# Side-chain changes in a nanobody against a HicB family antitoxin

The target was a type II toxin-antitoxin system HicB family antitoxin from a Chloroflexota bacterium.

Target sequence: MQRYSVLLTSDDGMYMVTVPVLPGITTLGATVEEALANAREAISLHVQCLAEDGEEIPLEDEPPQLVTVTVELPAARTQSA

Starting nanobody (both chains numbered sequentially): QVQLQESGGGLVQAGGSLRLSCVASGRTLTFYAVVWFRQAPGKERKFVAAIMRDKTFYAESVKGRFTISRDNAKNTVHLQMNSLKPEDTAVYYCHSNALRRGRDYWGKGTQVTVSS

Here is the predicted structure of the unmutated complex.
Amino acid sequence: MQRYSVLLTSDDGMYMVTVPVLPGITTLGATVEEALANAREAISLHVQCLAEDGEEIPLEDEPPQLVTVTVELPAARTQSA
Amino acid sequence: QVQLQESGGGLVQAGGSLRLSCVASGRTLTFYAVVWFRQAPGKERKFVAAIMRDKTFYAESVKGRFTISRDNAKNTVHLQMNSLKPEDTAVYYCHSNALRRGRDYWGKGTQVTVSS
Repeated sequence: MQRYSVLLTSDDGMYMVTVPVLPGITTLGATVEEALANAREAISLHVQCLAEDGEEIPLEDEPPQLVTVTVELPAARTQSA
Repeated sequence: QVQLQESGGGLVQAGGSLRLSCVASGRTLTFYAVVWFRQAPGKERKFVAAIMRDKTFYAESVKGRFTISRDNAKNTVHLQMNSLKPEDTAVYYCHSNALRRGRDYWGKGTQVTVSS
């Protein structure tokens, strides 16, 4: 069993998943649950291909931390992503 | 060795159509997903459409107007863009992950310009 952290973002009605220690993997889904299921499948297939090719499998030593910082914005209007 | 090449962009009047192609060359790699993104000047790259194995996904802003498809015989993914609007003006990029070697691949982009 190996854990991989994933970054979930939304873009125009879809959830996108990227994997910090496996930057070549991008998956998506219409719901969070679908996107995560697709990510698990893609990660598993990718790792299997690396093993078959005799390549080193990247592991995640420590999970990344997600933190926030506060900044003031200029007078210009802001737009939600 | 591995390259993605977009083609099919151009200048078109609003309401018109374009068909983009993304061709992968130089290998027998298996892709999990092929994703089209677009980027207007000064803006972030935005999702447009994706084909993941046998499923297709579309951004809400293009649903019903754009169709993504794959031609396995030619190792090509197409994006058919109908009912184009000036808001669709952007550079369109295809992106893919090869399951082998853990690499992501991006094309150089193809410009689509929709005049009103």

All structures and effects described here were computed, and none was measured.

## Phe57Arg and Leu99Ser

This mutant was predicted to bind far more weakly than the starting design. The binder's Phe57, in CDR2, had rested on target Met14, Leu28, Gly29 and Glu34, while Leu99, in CDR3, lay against target Leu45. The mutant could not be placed reliably. Losing hydrophobic packing probably hurt, though neither change could be blamed individually.

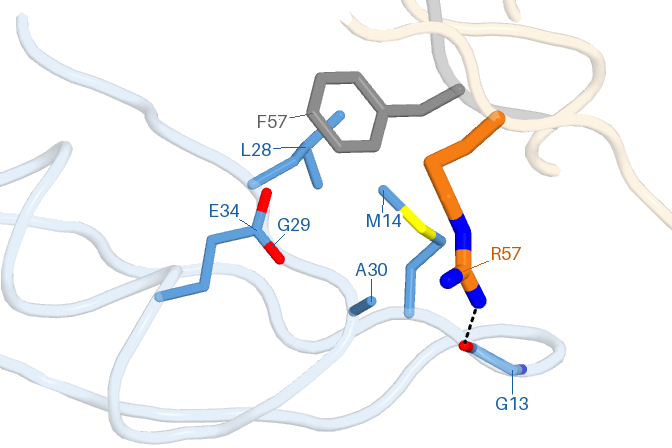
Phe57Arg near target Met14, Leu28, Gly29 and Glu34, with the old side chain gray, the new one orange and target residues blue. Only one of the repeated predictions is pictured each time, with dashes for its possible hydrogen bonds; a bond that most other predictions lack is treated as absent in the text.

## Lys55Val and His95Lys

Predicted binding weakened with this pair. Lys55 in the binder's CDR2 had formed a salt bridge with target Glu34, which valine cannot do, whereas His95 in CDR3 had only grazed target Thr26. The lost charge pair was a plausible cause, but the mutant's pose was too uncertain to tell.

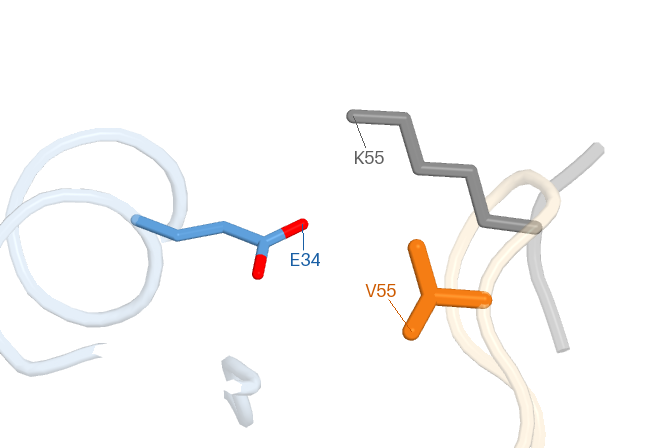
Lys55Val beside target Glu34.

## Tyr32Phe

Removing this CDR1 hydroxyl gave a mutant predicted to bind more weakly. The binder's Tyr32 had packed against target Thr27, Glu41, Ala42 and Leu45, with hydrogen bonds to Glu41 and the Asn38 backbone. No dependable pose emerged for phenylalanine, but the result suggested that the ring alone was insufficient.

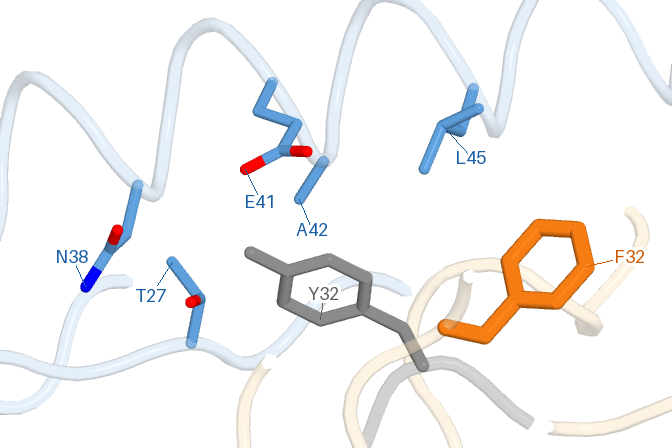
Tyr32Phe among target Thr27, Asn38, Glu41, Ala42 and Leu45.

## Phe57Gly and Asn97Ser

Together these were predicted to weaken binding. Glycine stripped away the binder ring that covered target Met14 and Leu28. Serine shortened CDR3's Asn97, which had hydrogen-bonded to the target backbone at Gly24 and Thr26. Either loss could have mattered, and the new arrangement remained unresolved.

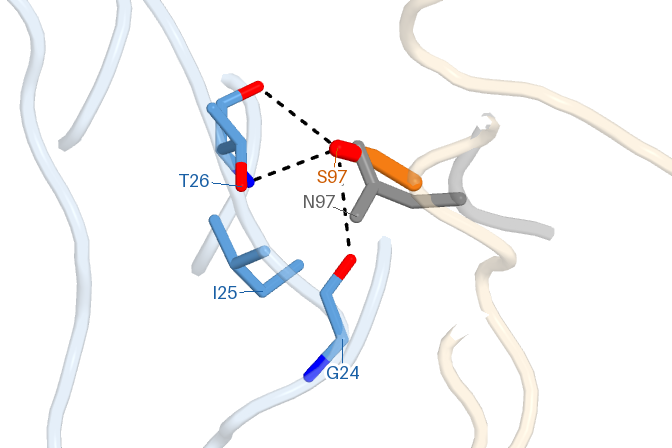
Asn97Ser near target Gly24, Ile25 and Thr26.

## Arg101Tyr

This mutant was predicted to bind about as tightly as the starting design and was not kept. Arg101 in the binder's CDR3 had paired with target Glu55, while tyrosine found no lasting contact. That salt bridge therefore appeared dispensable.

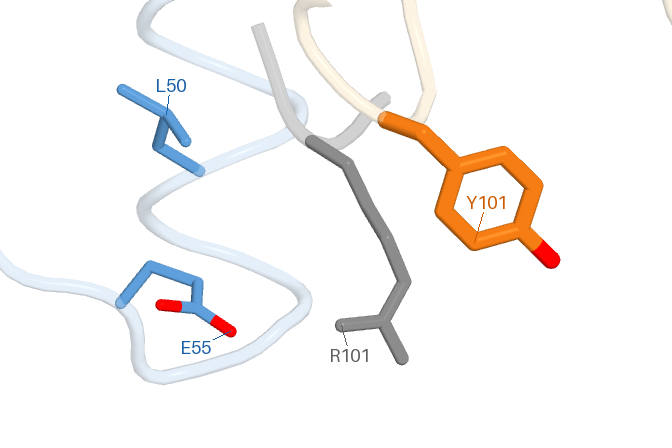
Arg101Tyr near target Leu50 and Glu55.

## Tyr32Ala and Asp104Asn

Weaker binding was predicted here. Alanine removed both the ring and the hydroxyl of the binder's Tyr32, and asparagine neutralized Asp104, a CDR3 residue lying against target Gly24. The model gave no trustworthy pose, but the tyrosine's broad contacts made it the likelier loss.

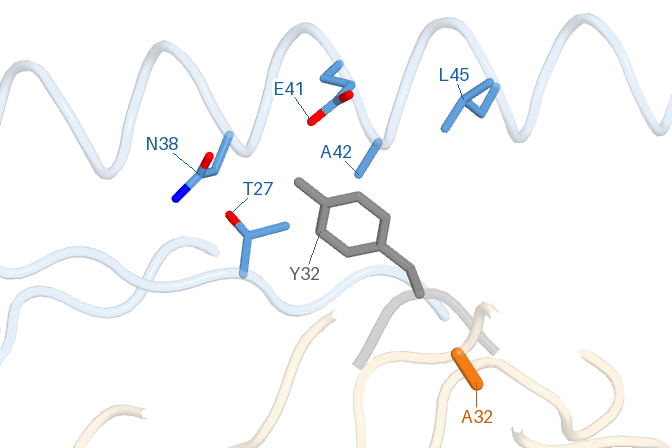
Tyr32Ala, laid onto the earlier design's pose, with target Thr27, Asn38, Glu41, Ala42 and Leu45.

## Tyr32Asp and Ala50Val

The mutant was predicted to bind far more weakly. Aspartate replaced the binder's ring with a short acid, which could have repelled target Glu41. Valine added bulk in CDR2 where Ala50 already met target Leu28. Both explanations remained tentative, since the complex could not be modelled with confidence.

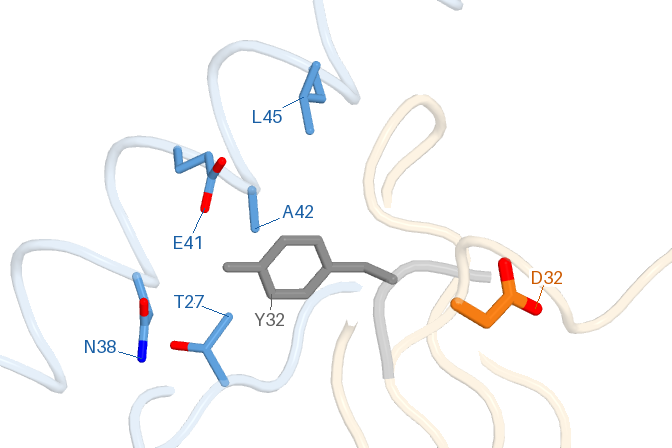
Tyr32Asp, overlaid on the earlier design's pose, near target Thr27, Glu41 and Leu45.

## Tyr32Gln and Arg103Glu

This combination was predicted to bind more weakly than the starting design. Glutamine can donate hydrogen bonds but lacks the flat surface that the binder's Tyr32 had offered target Ala42 and Leu45. The charge reversal affected a CDR3 residue that only brushed target Gly24. With the pose uncertain, the missing ring was only a suspected cause.

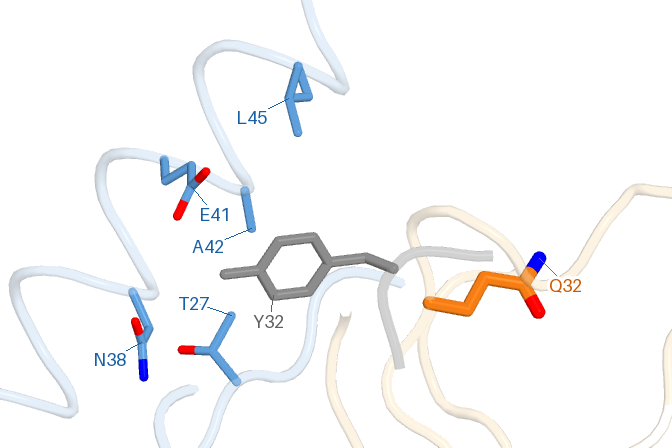
Tyr32Gln among target Thr27, Asn38, Glu41, Ala42 and Leu45.

## Phe57Tyr and Arg101Glu

This mutant was predicted to bind more tightly and became the running best. The binder's Tyr57 preserved the packing on target Met14, Leu28, Gly29 and Glu34 and added hydrogen bonds to Glu34 and Asn38. Glu101 gave up the Glu55 salt bridge and scarcely reached target His46. Elsewhere, binder Asn97 gained a hydrogen bond to Thr26, and Tyr32 lost its bond to the Asn38 backbone. A hydroxyl reaching the polar rim of a hydrophobic patch was the likeliest benefit, although it was not tested alone.

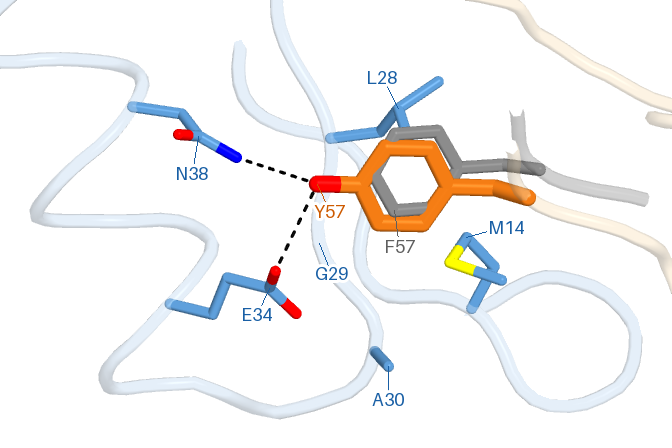
Phe57Tyr with target Met14, Leu28, Gly29, Glu34 and Asn38.

## Ala59Val

Predicted binding was essentially unchanged, so alanine stayed. Both side chains at this CDR2 position leaned on target Asp12. With valine, the binder's Glu60 and Ser61 lost their hydrogen bonds to Asp12, while Tyr32 regained the Asn38 backbone bond and Leu99 packed against target His46. These shifts may have cancelled out.

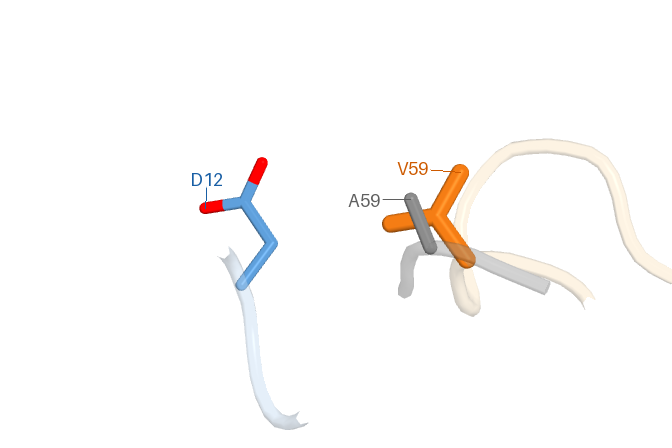
Ala59Val beside target Asp12.

## Ala33Leu and Met52Leu

Tighter binding was predicted for this pair, and both changes entered the running best. Ala33 in the binder's CDR1 had made no steady contact, but leucine reached Thr27 and Leu28 on the target's strand. In CDR2, Leu52 kept methionine's contact with target Asn38 but let go of Leu28, and binder Ser61 lost a backbone hydrogen bond to Asp12. Leu33 may have filled a gap over the strand, though the two contributions were not separated.

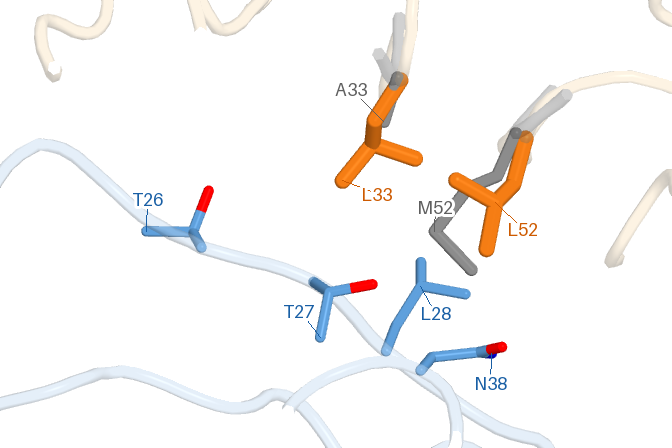
Met52Leu and Ala33Leu near target Thr26, Thr27, Leu28 and Asn38.

## Leu52Phe

The mutant was predicted to bind more weakly than the running best. Phenylalanine kept the contact with target Asn38 and extended to Glu41. The binder's Tyr32, however, left Glu41 and Leu45 for target Ile25 and the Thr26 backbone. The larger residue seemed to crowd the tyrosine off the helix.

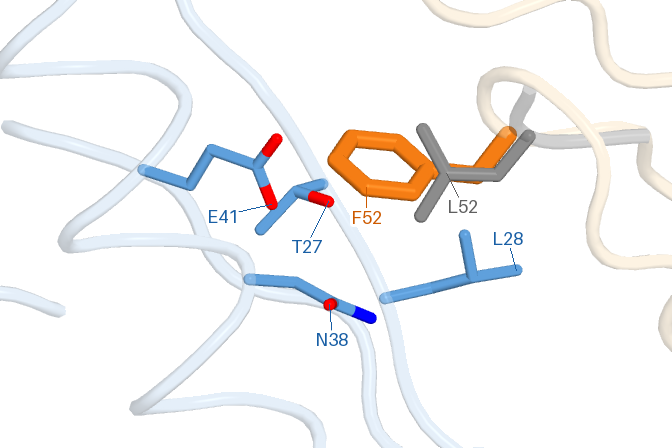
Leu52Phe near target Thr27, Leu28, Asn38 and Glu41.

## Leu33Tyr and Tyr58Asn

These changes left predicted binding about level and were not carried forward. The binder's Tyr33 covered target Thr26 as well as Thr27 and Leu28, while position 58 only skimmed target Met14 with either side chain. There was apparently room for a ring at 33, but no evident reward.

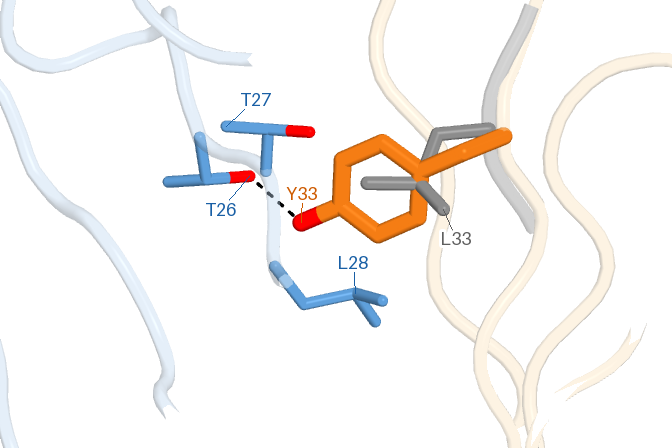
Leu33Tyr against target Thr26, Thr27 and Leu28.

## Arg53Gly and Leu99Tyr

This mutant was predicted to bind much like the running best, which stayed in place. Glycine removed the salt bridge from the binder's CDR2 to target Glu41. Tyr99 retained leucine's contacts with target Leu45 and His46, added packing on Ile25, Thr26 and Ala42, and hydrogen-bonded to Thr27 and the Thr26 backbone. Binder Tyr32 lost touch with Ala42. A gain at 99 may have offset a loss at 53, or both may have been neutral.

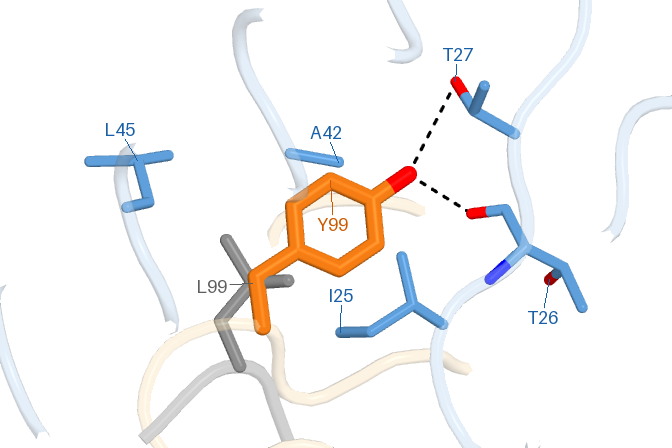
Leu99Tyr with target Ile25, Thr26, Thr27, Ala42 and Leu45.

## Tyr32Ala

Made alone in the running best, this change was predicted to weaken binding. Tyrosine had hydrogen-bonded to target Glu41 and packed on Glu41, Ala42 and Leu45, whereas alanine held no stable contact. The binder's Tyr57 also lost its bond to target Asn38. Binder Leu99 picked up Ala42, apparently without making up for the tyrosine.

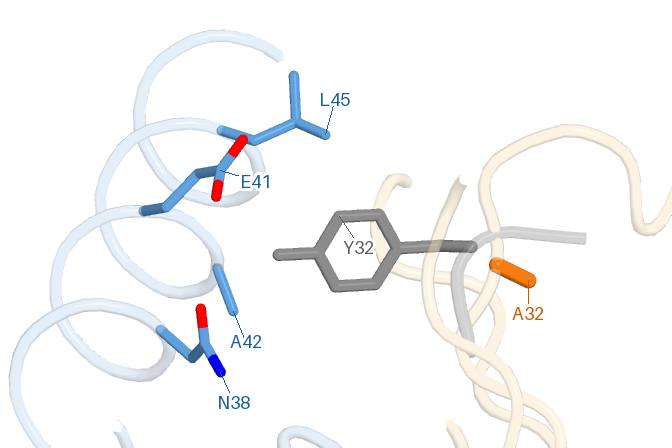
Tyr32Ala facing target Asn38, Glu41, Ala42 and Leu45.

## Asn97Val

The valine mutant was predicted to bind more tightly and took over as the running best. The binder's Asn97 had hydrogen-bonded to target Thr26 and the Gly24 backbone, while valine simply packed on Thr26. Binder Tyr32 moved from Glu41 and Leu45 to pack and hydrogen-bond with Thr27, and Leu99 gained Ala42. Burying an amide costs its interactions with water, so a compact nonpolar group may have suited this spot better, though the rearrangement could also have contributed.

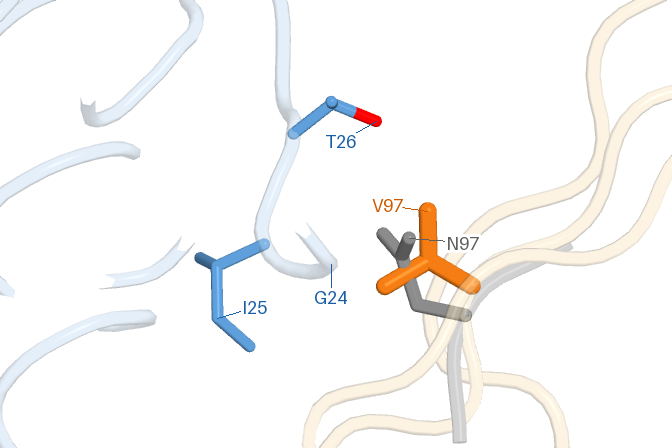
Asn97Val near target Gly24, Ile25 and Thr26.

## Gly102Asp

Predicted binding became weaker. Gly102 in the binder's CDR3 had lain lightly against target Gly24, Ile25 and His46, and aspartate kept only a marginal contact with Gly24. Binder Tyr32 switched from Thr27 back to Glu41, and framework Phe37 lost target Met16. A side chain here may have disturbed the loop and shifted how the binder sat.

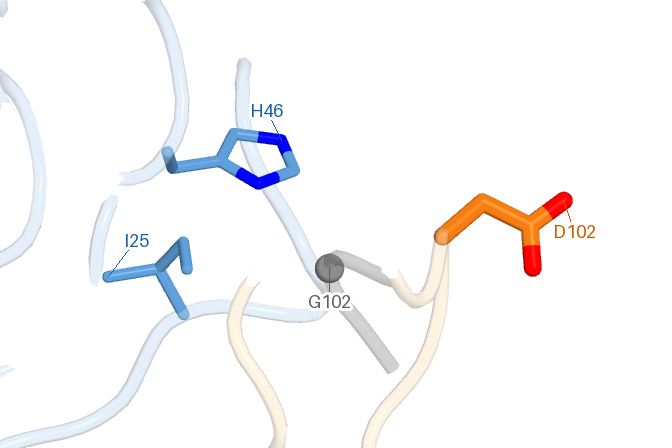
Gly102Asp near target Ile25 and His46.

## Gly102Ala

This mutant was also predicted to bind more weakly. Alanine packed on target Ile25 and His46, and the binder's Leu99 gained Ile25, but Asp104 came away from target Gly24. The contacts did not clearly explain the decline. Since both alanine and aspartate fared poorly, the loop may have needed glycine's small size or backbone freedom.

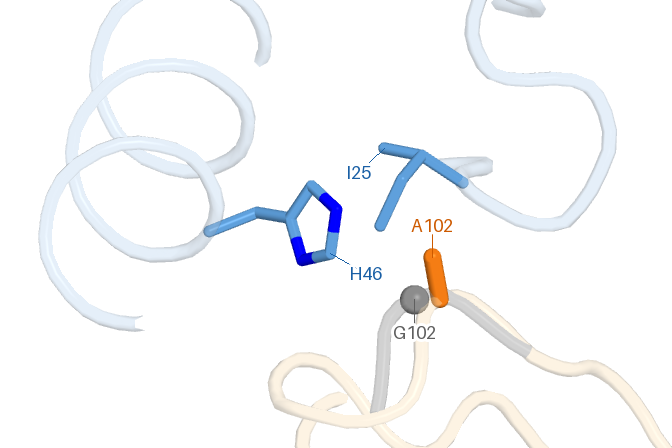
Gly102Ala against target Ile25 and His46.

## Gly102Ala and Asp104Glu

The pair was predicted to bind more weakly than the running best. The binder's Ala102 again met target Ile25 and His46, and the longer Glu104 traded packing on Gly24 for a hydrogen bond to target Thr26. That bond apparently did not compensate for replacing glycine.

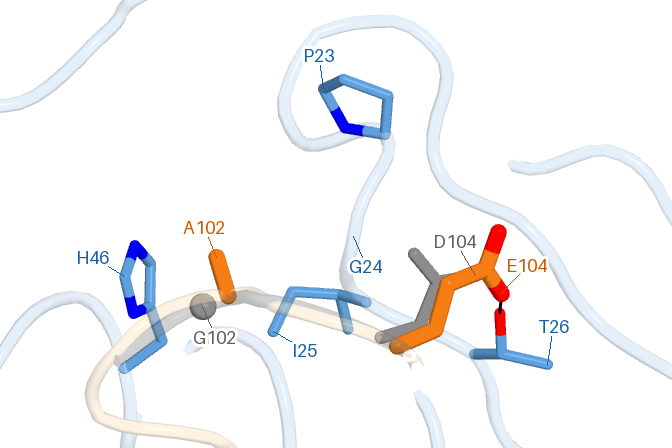
Gly102Ala and Asp104Glu near target Gly24, Ile25, Thr26 and His46.

## The best design and what the target wants

The best design was the Asn97Val mutant, which also carried Ala33Leu, Met52Leu, Phe57Tyr and Arg101Glu. It was predicted to bind far more tightly than the starting nanobody, with a confidently modelled interface.

Final sequence: QVQLQESGGGLVQAGGSLRLSCVASGRTLTFYLVVWFRQAPGKERKFVAAILRDKTYYAESVKGRFTISRDNAKNTVHLQMNSLKPEDTAVYYCHSVALREGRDYWGKGTQVTVSS

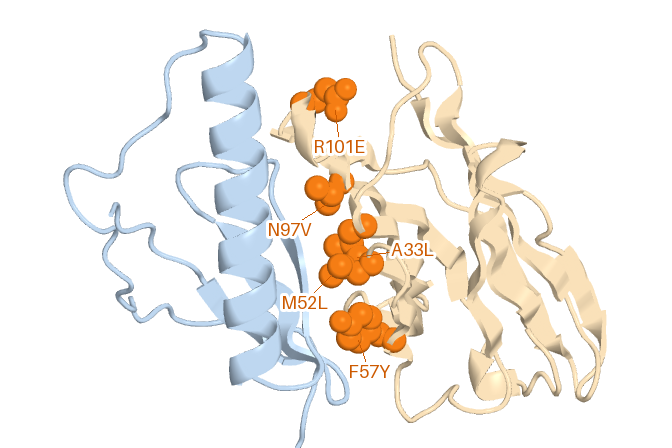
The whole final complex, with the target pale blue, the binder pale orange and side chains that differ from the start as orange spheres.

The predictions favored nonpolar cover for the target's strands: an aromatic at binder position 57 over Met14 and Leu28, leucine or tyrosine at 33 over Thr27 and Leu28, and valine at 97 on Thr26. Tyrosine at 57, reaching target Glu34, belonged to an improved pair. At binder position 32, every mutant lacking tyrosine fared worse, suggesting that both ring and hydroxyl mattered even as their partners shifted. Position 99 accommodated leucine or tyrosine against the target helix at Ala42 and Leu45.

Around this core, the binder's framework Phe37 and Phe47 covered target Met16 and Met14. Binder Arg53, Lys55 and Arg100 paired with target Glu41, Glu34 and Glu52/Asp53 respectively, although none was tested alone. Position 101 did not need a positive charge.

The predictions argued against replacing the binder's Tyr32 or Gly102, placing phenylalanine at 52 and, less certainly, removing the ring at 57. Extra contacts were favored only in some settings, and offered little when a neighboring residue lost its hold on the target.